Substitutions in a minibinder against the Chloroflexota arginine repressor

The target is the arginine repressor of a Chloroflexota bacterium, possibly a single domain of it.

Target sequence: MKQKRQLAILNLVSFKRIQTQQELSEELANLGLETTQATVSRDIQELGLIRNKAGYKLVLFNDYITAVETVQFLTVVRTAVGCANLVARAIDERELPGVVGTLAGDDTIIVVHPDPDSAAAFHHFLNV

Starting binder sequence: GLELPPEEEDDLESRREFFRRAKRELRGMRAEEVREVGSRQQNGAARALAEKLMRAGSPEEAAREVRRASPFFRALHLVFDELAREAEEREAQ

Structure prediction before any mutation:
């Protein structure tokens, strides 16, 4: 249930401008994932979300990502030269639901997902 | 030239031989050249693995292949970083 809730949070913040924990809790309830504000606050911390003018966002060193391509249950992430290892570690450290693991070259990361839907959600989350 | 182990022969000994060749062939190269070689090797390994993973029959098989490859990728990063740093030190003398 925690994994399903946290994946829903990542999807919500990717598609909507959510500016408060209460808004996030309401959106989760609309999806049938009723929870407390204390649980949402903990999820925000565990996922590494930050809030800015555009709302809650996940920070994965996105400024270093140059391209993303998803094929079946794989996502190939291109980065600035020398940055792939840093970005891959950020992905792994978040323990994101729907990511089994990563491998990095110098400007290329391979992300393995448990299924194609998880891969598509991850691609969309990166918003590249 | 320096060549990654072929898919059929990608085992521990082939990986060790690759690194011995890298150290030998890049000895005396300029830091910029070492970094360029390292980048090509790391990205070549990543692309070869991606192609292999596209042939995996399941995400579980793909995950196993990633775990099997992980020590080699860590070694690629460490060895080429060290070789580049050594070249920089020579150039600074």
């Amino acid at each position: 249930m925690k994994q399903k809730r946290q994946l829903a949070i990542l999807n919500l913040v990717s598609f909507k401008r959510i500016q408060t924990q209460q808004e996030l809790s309401e959106e989760l309830a609309n999806l049938g994932l009723e929870t407390t504000q204390a649980t949402v606050s903990r999820d925000i911390q565990e996922l590494g979300l930050i809030r800015n003018k555009a709302g809650y966002k996940l920070v994965l060193f996105n400024d270093y990502i140059t391209a993303v391509e998803t094929v079946q249950f794989l996502t190939v992430v291109r980065t600035a030269v020398g940055c792939a290892n840093l970005v891959a570690r950020a992905i792994d450290e978040r323990e994101l639901p729907g990511v089994v693991g990563t491998l990095a070259g110098d400007d290329t990361i391979i992300v393995v997902h448990p299924d194609p839907d998880s891969a598509a959600a991850f691609h969309h989350f990166l918003n590249v | 030239g320096l060549e990654l182990p072929p898919e059929e022969e990608d085992d521990l000994e082939s990986r060790r031989e690759f690194f011995r060749r890298a150290k030998r062939e890049l000895r005396g190269m300029r830091a910029e050249e070492v970094r360029e070689v390292g980048s090509r090797q790391q990205n070549g390994a990543a692309r070869a693995l991606a192609e292999k993973l596209m042939r995996a029959g399941s995400p579980e098989e793909a995950a196993r292949e990633v775990r099997r490859a992980s020590p080699f990728f860590r070694a690629l990063h460490l060895v080429f970083d060290e070789l580049a740093r050594e070249a920089e030190e020579r150039e600074a003398q």

Every structure and every effect on binding described here comes from computational prediction, not from measurement.

Candidate 1. With p.Ser39Leu and p.Ala63Asp together, predicted affinity for the target is lower than that of the parent sequence, meaning the best design so far, here the starting binder. In the parent, Ser39 in binder helix 2 hydrogen-bonds to target Asp106, while Ala63 in helix 3 grazes target Val100 and Val112. The candidate cannot be placed reliably on the target. Leucine has no hydroxyl to offer, and aspartate brings charge to a nonpolar spot, so either could be responsible.

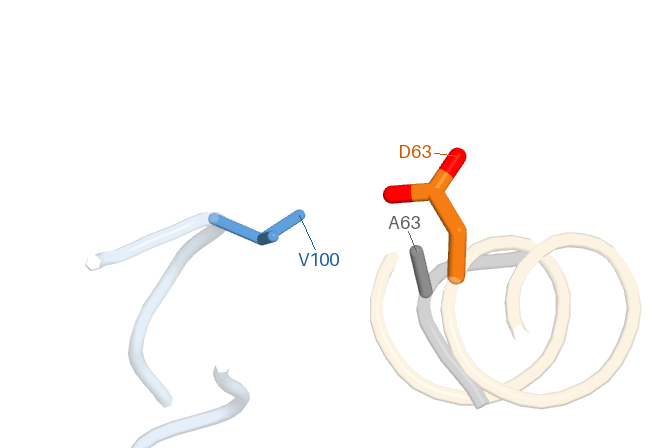
The p.Ala63Asp site near target Val100, overlaid on the parent's pose, with the old side chain gray, the new one orange and target residues blue. Each close-up shows one of several predicted models, with close polar atoms joined by dashes; the description keeps to bonds found in a majority of the models.

Candidate 2. The substitution p.Ser39Arg is predicted to leave a weaker binder. Arginine could in principle pair with target Asp106, but the serine's hydrogen bond gives way to no dependable binding arrangement. A long, flexible side chain may be poorly suited to an acid that lies within reach of a short one.

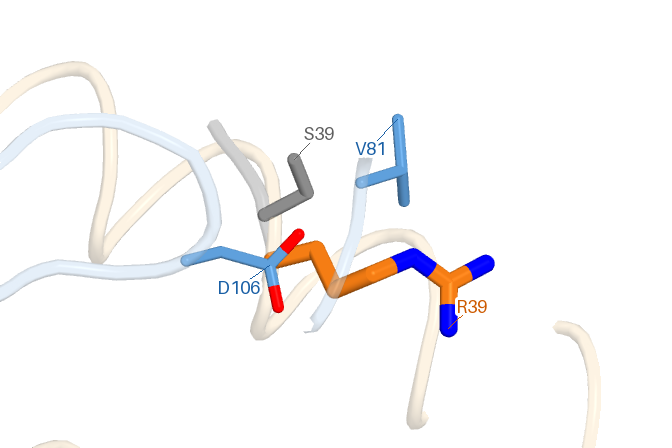
The p.Ser39Arg site with target Val81 and Asp106.

Candidate 3. Introducing p.Val34Ile yields a binder expected to grip the target less firmly than the parent sequence. Val34, in binder helix 2, has no lasting contact with the target, yet one added methylene group leaves the modelled placement uncertain. The contacts do not explain this result.

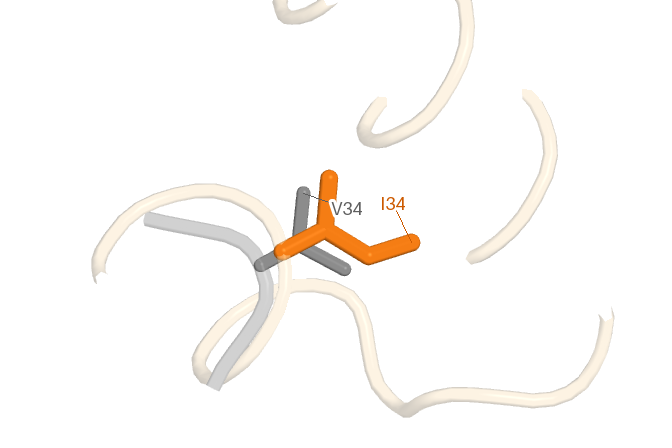
The p.Val34Ile site, with no target residue near enough to draw.

Candidate 4. The affinity of the p.Ser39Leu variant is computed to be lower than the parent's. Again the model finds no convincing way to dock the binder. This substitution is thus harmful without the aspartate that accompanies it in candidate 1, plausibly because it sets a hydrocarbon beside the carboxylate of target Asp106 where a hydrogen-bond donor belongs.

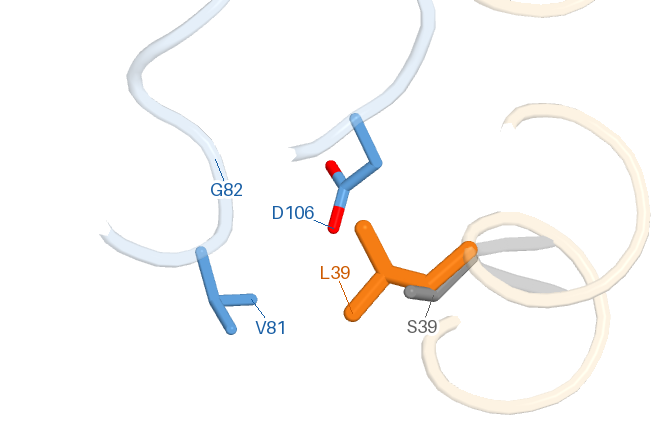
The p.Ser39Leu site overlaid on the parent's pose, with target Val81, Gly82 and Asp106.

Candidate 5. Together, p.Asn43Leu and p.Leu53Lys leave a much weaker binder in the prediction. In the parent, binder Asn43 hydrogen-bonds to the backbone of target Asp106 and Asp107 and to the Asp107 side chain, while binder Leu53 rests against target Leu74. The candidate has no trustworthy bound structure. One substitution removes a polar anchor and the other puts charge into a hydrophobic contact, and their costs cannot be separated.

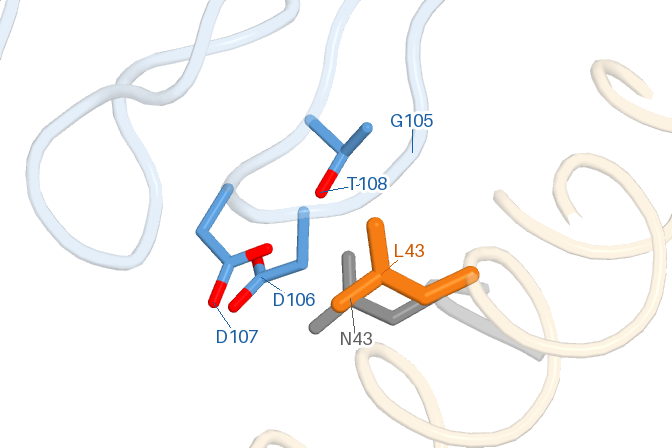
The p.Asn43Leu site overlaid on the parent's pose, with target Gly105, Asp106, Asp107 and Thr108.

Candidate 6. The substitution p.Ser58Trp yields a binder predicted to hold the target far less firmly. Ser58 lies in the binder loop leading into helix 3 and only brushes target Phe73. Tryptophan might seem a natural partner for that ring, but the complex is no longer modelled with confidence. The indole may be too bulky here, or the loop may need serine to keep its shape.

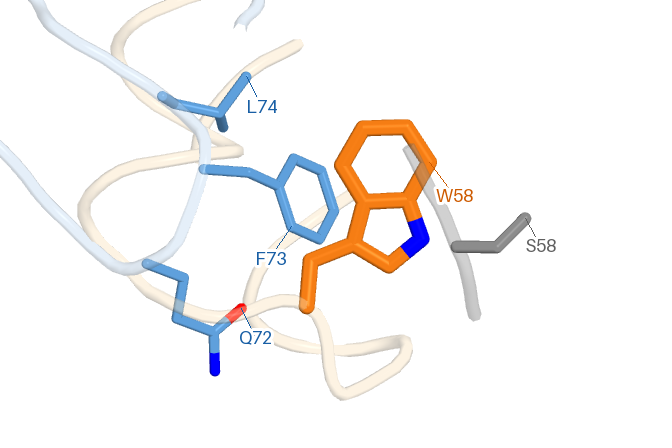
The p.Ser58Trp site overlaid on the parent's pose, with target Gln72, Phe73 and Leu74.

Candidate 7. With p.Leu49Met, predicted affinity is much higher than the parent's. Position 49, in binder helix 2, lies against target Leu103 and Ile110 both before and after, and elsewhere binder Met54 actually loses its packing with target Val71. The contacts alone therefore do not account for the gain. Methionine, unbranched and flexible, may fit these two strand residues more comfortably than leucine does. This candidate becomes the parent sequence.

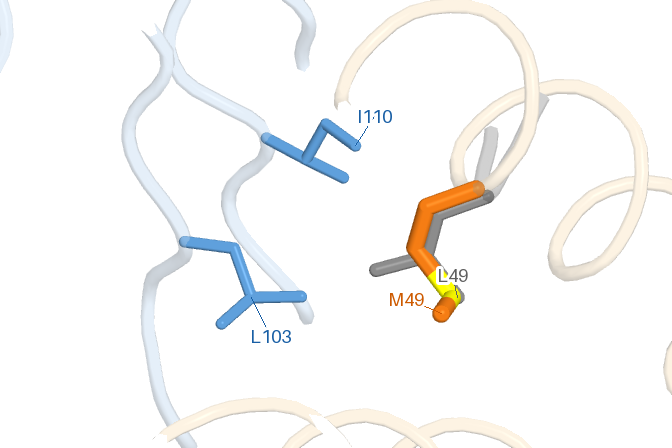
The p.Leu49Met site with target Leu103 and Ile110.

Candidate 8. In the Met49 parent, p.Ser39Arg leaves a weaker predicted binder. This time the complex is clear enough to inspect: arginine leans against target Asp106 but forms no salt bridge to replace the serine's hydrogen bond. Binder Met54 regains contact with target Val71, which does not compensate. Opposite charges seem to be of little use without suitable geometry.

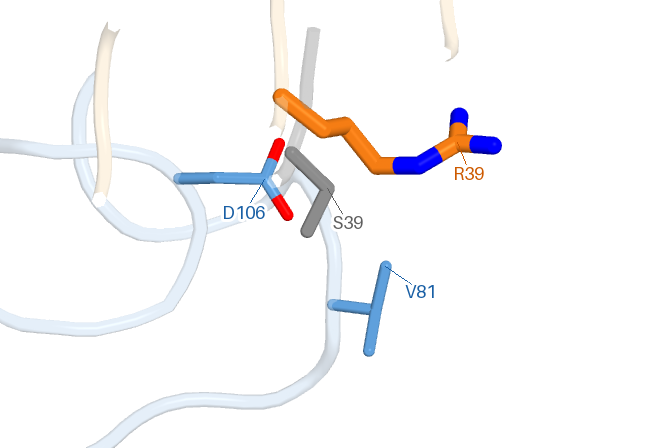
The p.Ser39Arg site with target Val81 and Asp106.

Candidate 9. Making p.Val66Met yields a binder expected to grip about as firmly as the parent. Val66, in binder helix 3, contacts target Leu103, and methionine keeps that partner while extending to target Gly101, Thr102 and Val112. There is evidently room for a longer side chain, but its flexibility may offset the extra coverage. The parent retains valine.

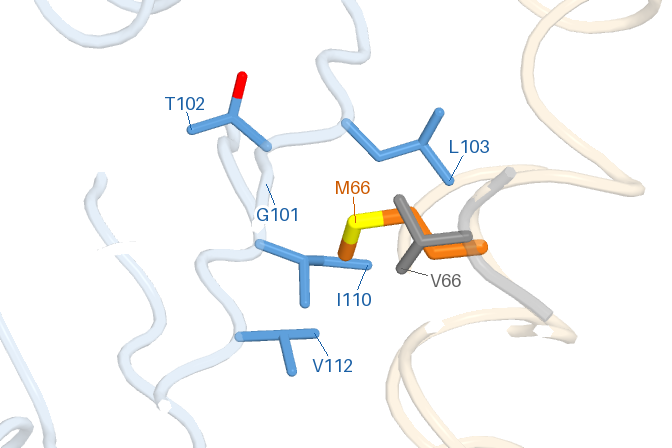
The p.Val66Met site with target Gly101, Thr102, Leu103, Ile110 and Val112.

Candidate 10. The variant carrying p.Ser58Met and p.Ala62Met has a far lower computed affinity than the parent. Both binder positions face target Phe73, Ser58 glancingly from the loop and Ala62 directly from helix 3. With both enlarged, no reliable complex emerges. Crowding around the ring would fit this result and that of candidate 6, although neither methionine can be singled out.

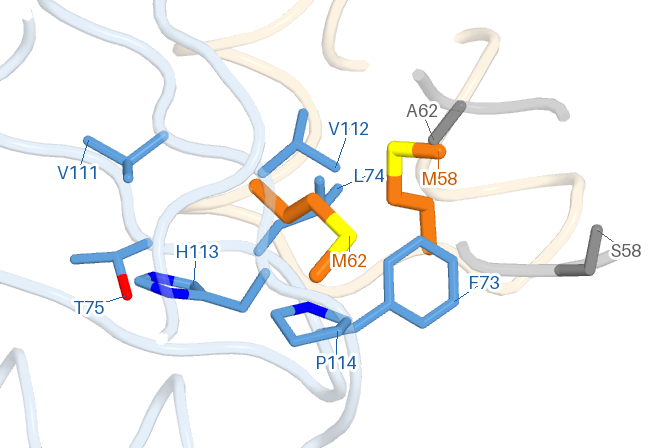
The p.Ser58Met and p.Ala62Met sites overlaid on the parent's pose, with target residues including Phe73, Leu74, Val112 and Pro114.

Candidate 11. The substitution p.Ala63Phe is predicted to leave a much weaker binder. Binder Ala63 makes only light contact with target Val100 and Val112, and with phenylalanine the binder's position becomes uncertain. Its nonpolar character suits those valines, so size is the likelier problem: a light contact need not mean there is space for a rigid ring.

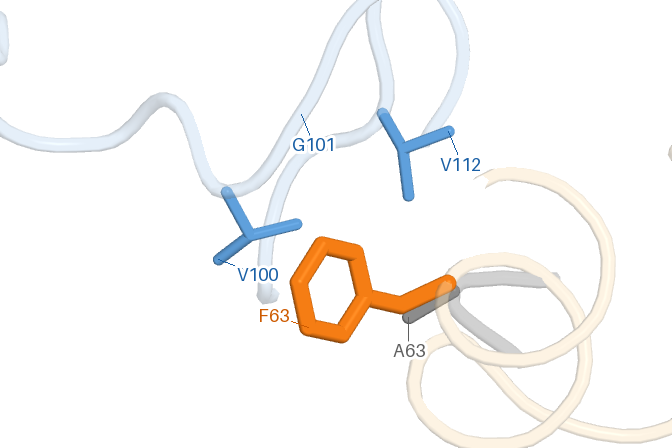
The p.Ala63Phe site with target Val100, Gly101 and Val112.

Candidate 12. Combining p.Ala50Leu and p.Ala69Val yields a binder modelled to grip the target more firmly. In binder helix 2, Leu50 keeps the alanine's contact with target Ile110 and also reaches target Val76. In helix 3, Val69 settles against target Leu103, which alanine only skims. Both appear to fill spare room over the hydrophobic strands, though the gain cannot be assigned to either alone. Both join Met49 in the new parent sequence.

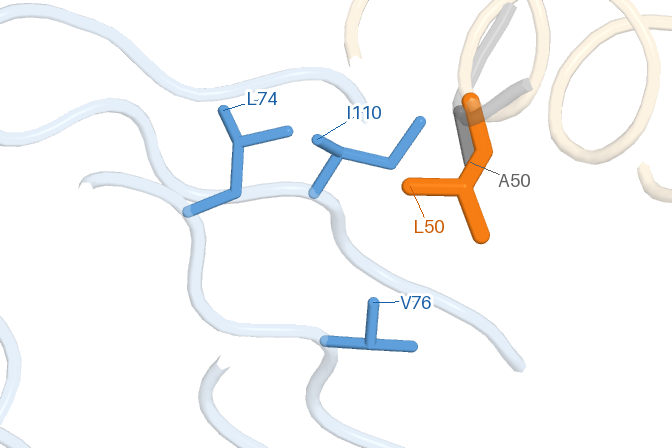
The p.Ala50Leu site with target Leu74, Val76 and Ile110.

Candidate 13. With the reversion p.Met49Leu, predicted affinity is lower than the parent's. Leucine still meets target Leu103 and Ile110, but its neighbours suffer: binder Leu50 and Leu53 lose contact with target Ile110, and binder Val69 with target Leu103. Methionine is thus preferred in two backgrounds, perhaps because its shape lets the surrounding side chains seat properly.

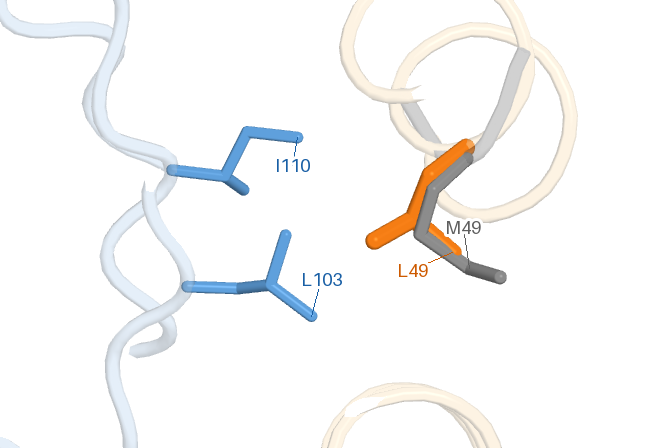
The p.Met49Leu site with target Leu103 and Ile110.

Candidate 14. The pair p.Val37Ile and p.Arg47Glu leaves a binder predicted to be about as good as the parent. Neither helix 2 position has a steady target contact beforehand, and Ile37 gains none. Glu47 forms a salt bridge with target Arg78, and binder Ala63 comes to rest on target Val100. The ion pair may be too exposed to water to add much, or the isoleucine may mask a benefit. Neither substitution is kept.

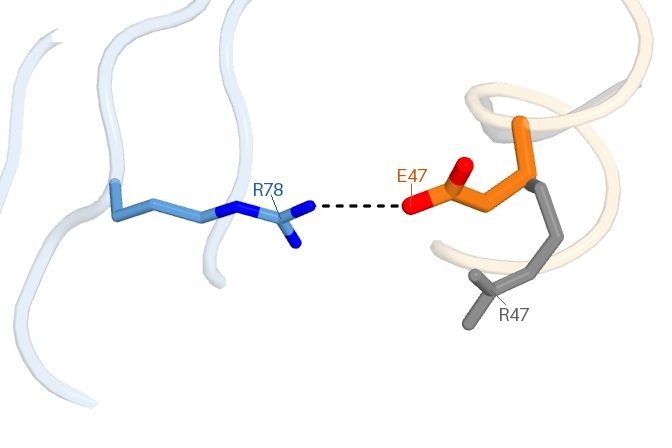
The p.Arg47Glu site with target Arg78.

Candidate 15. Together, p.Arg40Glu and p.Met54Ala yield a binder expected to grip far less firmly. Binder position 40 has no stable target contact with either residue, and shortening Met54 removes only a marginal touch on target Val71 while keeping one on Leu74. Yet the binder shifts, separating its Gln42 from target Asp106 and its Leu53 from target Ile110. Glutamate near the acidic target loop could be unfavourable, but the direct contacts do not reveal which substitution causes the movement.

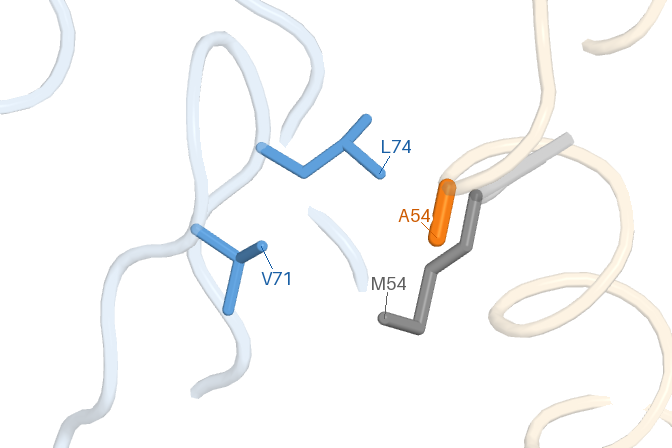
The p.Met54Ala site with target Val71 and Leu74.

Candidate 16. The affinity of the p.Pro59Phe variant is predicted to be lower than the parent's. Pro59, at the start of binder helix 3, nestles against target Phe73 and Pro114. Phenylalanine retains both and adds target Val100 and His113, but farther along the interface binder Asn43 loses a hydrogen bond to target Asp107. The larger ring may lever the binder slightly out of position, trading a polar anchor for peripheral packing.

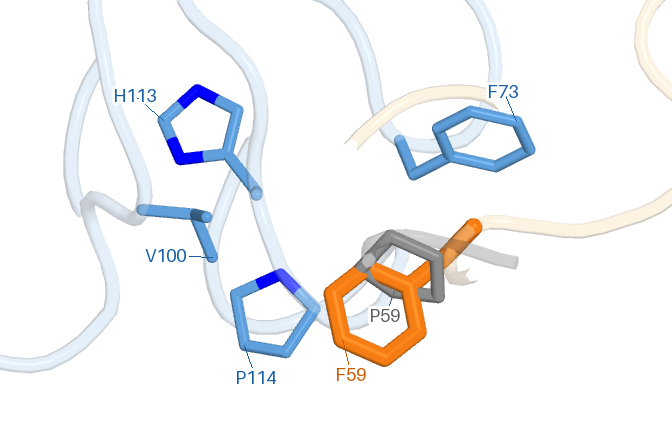
The p.Pro59Phe site with target Phe73, Val100, His113 and Pro114.

Candidate 17. The substitution p.Ala46Leu leaves a roughly equal binder in the prediction. In this parent, Ala46 of helix 2 only grazes target Gly105 and Ile110. Leucine presses against both, along with target Leu103, Ala104 and Thr108, while binder Leu53 loses its contact with target Leu74. Packing gained in one place may simply be paid for in another, and alanine stays.

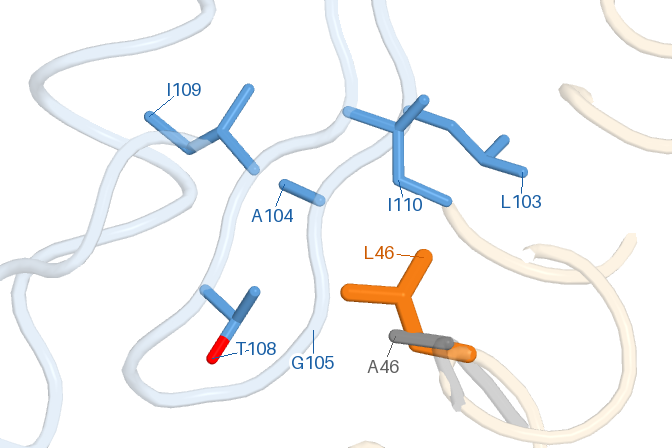
The p.Ala46Leu site with target Leu103, Ala104, Gly105, Thr108, Ile109 and Ile110.

Candidate 18. Introducing p.Ser39Asp yields a binder computed to grip much less firmly than the parent. Aspartate remains against target Asp106, but the hydrogen bond is gone and two negative charges now sit close together. Repulsion probably compounds the loss of the hydroxyl, a loss shared by the leucine and arginine variants at this position.

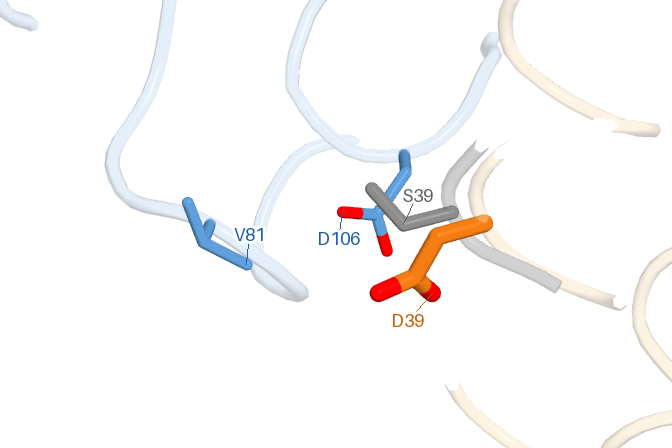
The p.Ser39Asp site with target Val81 and Asp106.

Candidate 19. With p.Met54Glu and p.Val69Lys, predicted affinity is about the same as the parent's. Binder Glu54 keeps a faint contact with target Leu74 but none with Val71. Binder Lys69 only brushes target Leu103, where valine sits snugly, and binder Val66 picks up target Gly101. Both positions may be peripheral enough for charged tips to reach water, which suggests that neither Met54 nor Val69 is indispensable. The parent is unchanged.

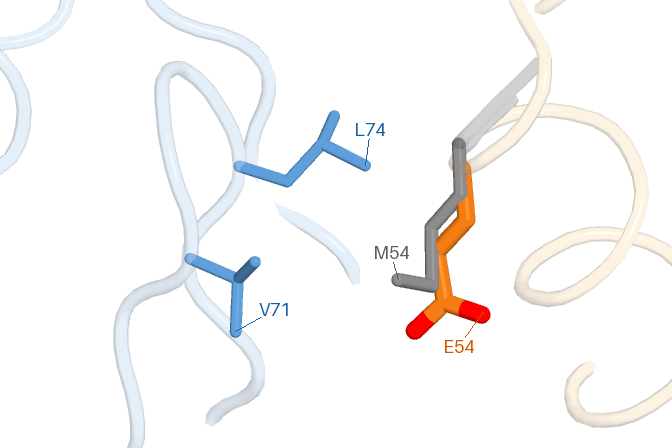
The p.Met54Glu site with target Val71 and Leu74.

The best design overall is candidate 12, which carries p.Leu49Met, p.Ala50Leu and p.Ala69Val. Its interface is modelled with confidence, and it is predicted to bind far better than the starting binder.

Final binder sequence: GLELPPEEEDDLESRREFFRRAKRELRGMRAEEVREVGSRQQNGAARAMLEKLMRAGSPEEAAREVRRVSPFFRALHLVFDELAREAEEREAQ

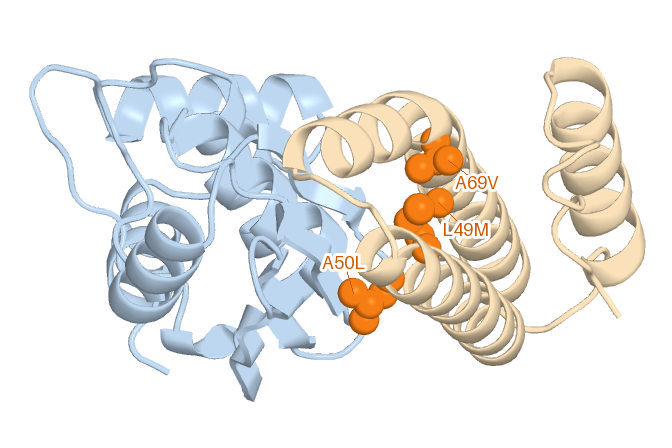
The whole final complex, with the target pale blue, the binder pale orange and the side chains that differ from the start as orange spheres.

The predictions favor a binder that pairs a polar anchor on the target's Gly105 to Asp107 loop with well-fitted hydrophobic packing on its strands. At the loop, they favor serine at binder position 39, where leucine, arginine and especially aspartate all fare worse. Binder Asn43 supplies further hydrogen bonds, with Gln42 resting alongside, though neither is tested alone.

Over target Leu74, Val76, Leu103 and Ile110, the predictions favor methionine at binder position 49, the clearest single gain, supported by the nonpolar Leu50, Leu53, Val66 and Val69. Position 69 appears tolerant of change. The binder's Phe73 also covers target Leu103 and its His77 meets target Asn85, but neither is varied.

Near target Phe73, Val100, Val112 and Pro114, the predictions favor keeping the binder's compact Ser58, Pro59, Ala62 and Ala63, since every candidate that enlarges them fares worse. Extra contact at binder positions 46 and 66 brings no clear predicted gain, nor does the candidate with a salt bridge to target Arg78. The things to avoid are bulk at the start of binder helix 3, negative charge directly against target Asp106, and added packing that costs the loop's hydrogen bonds.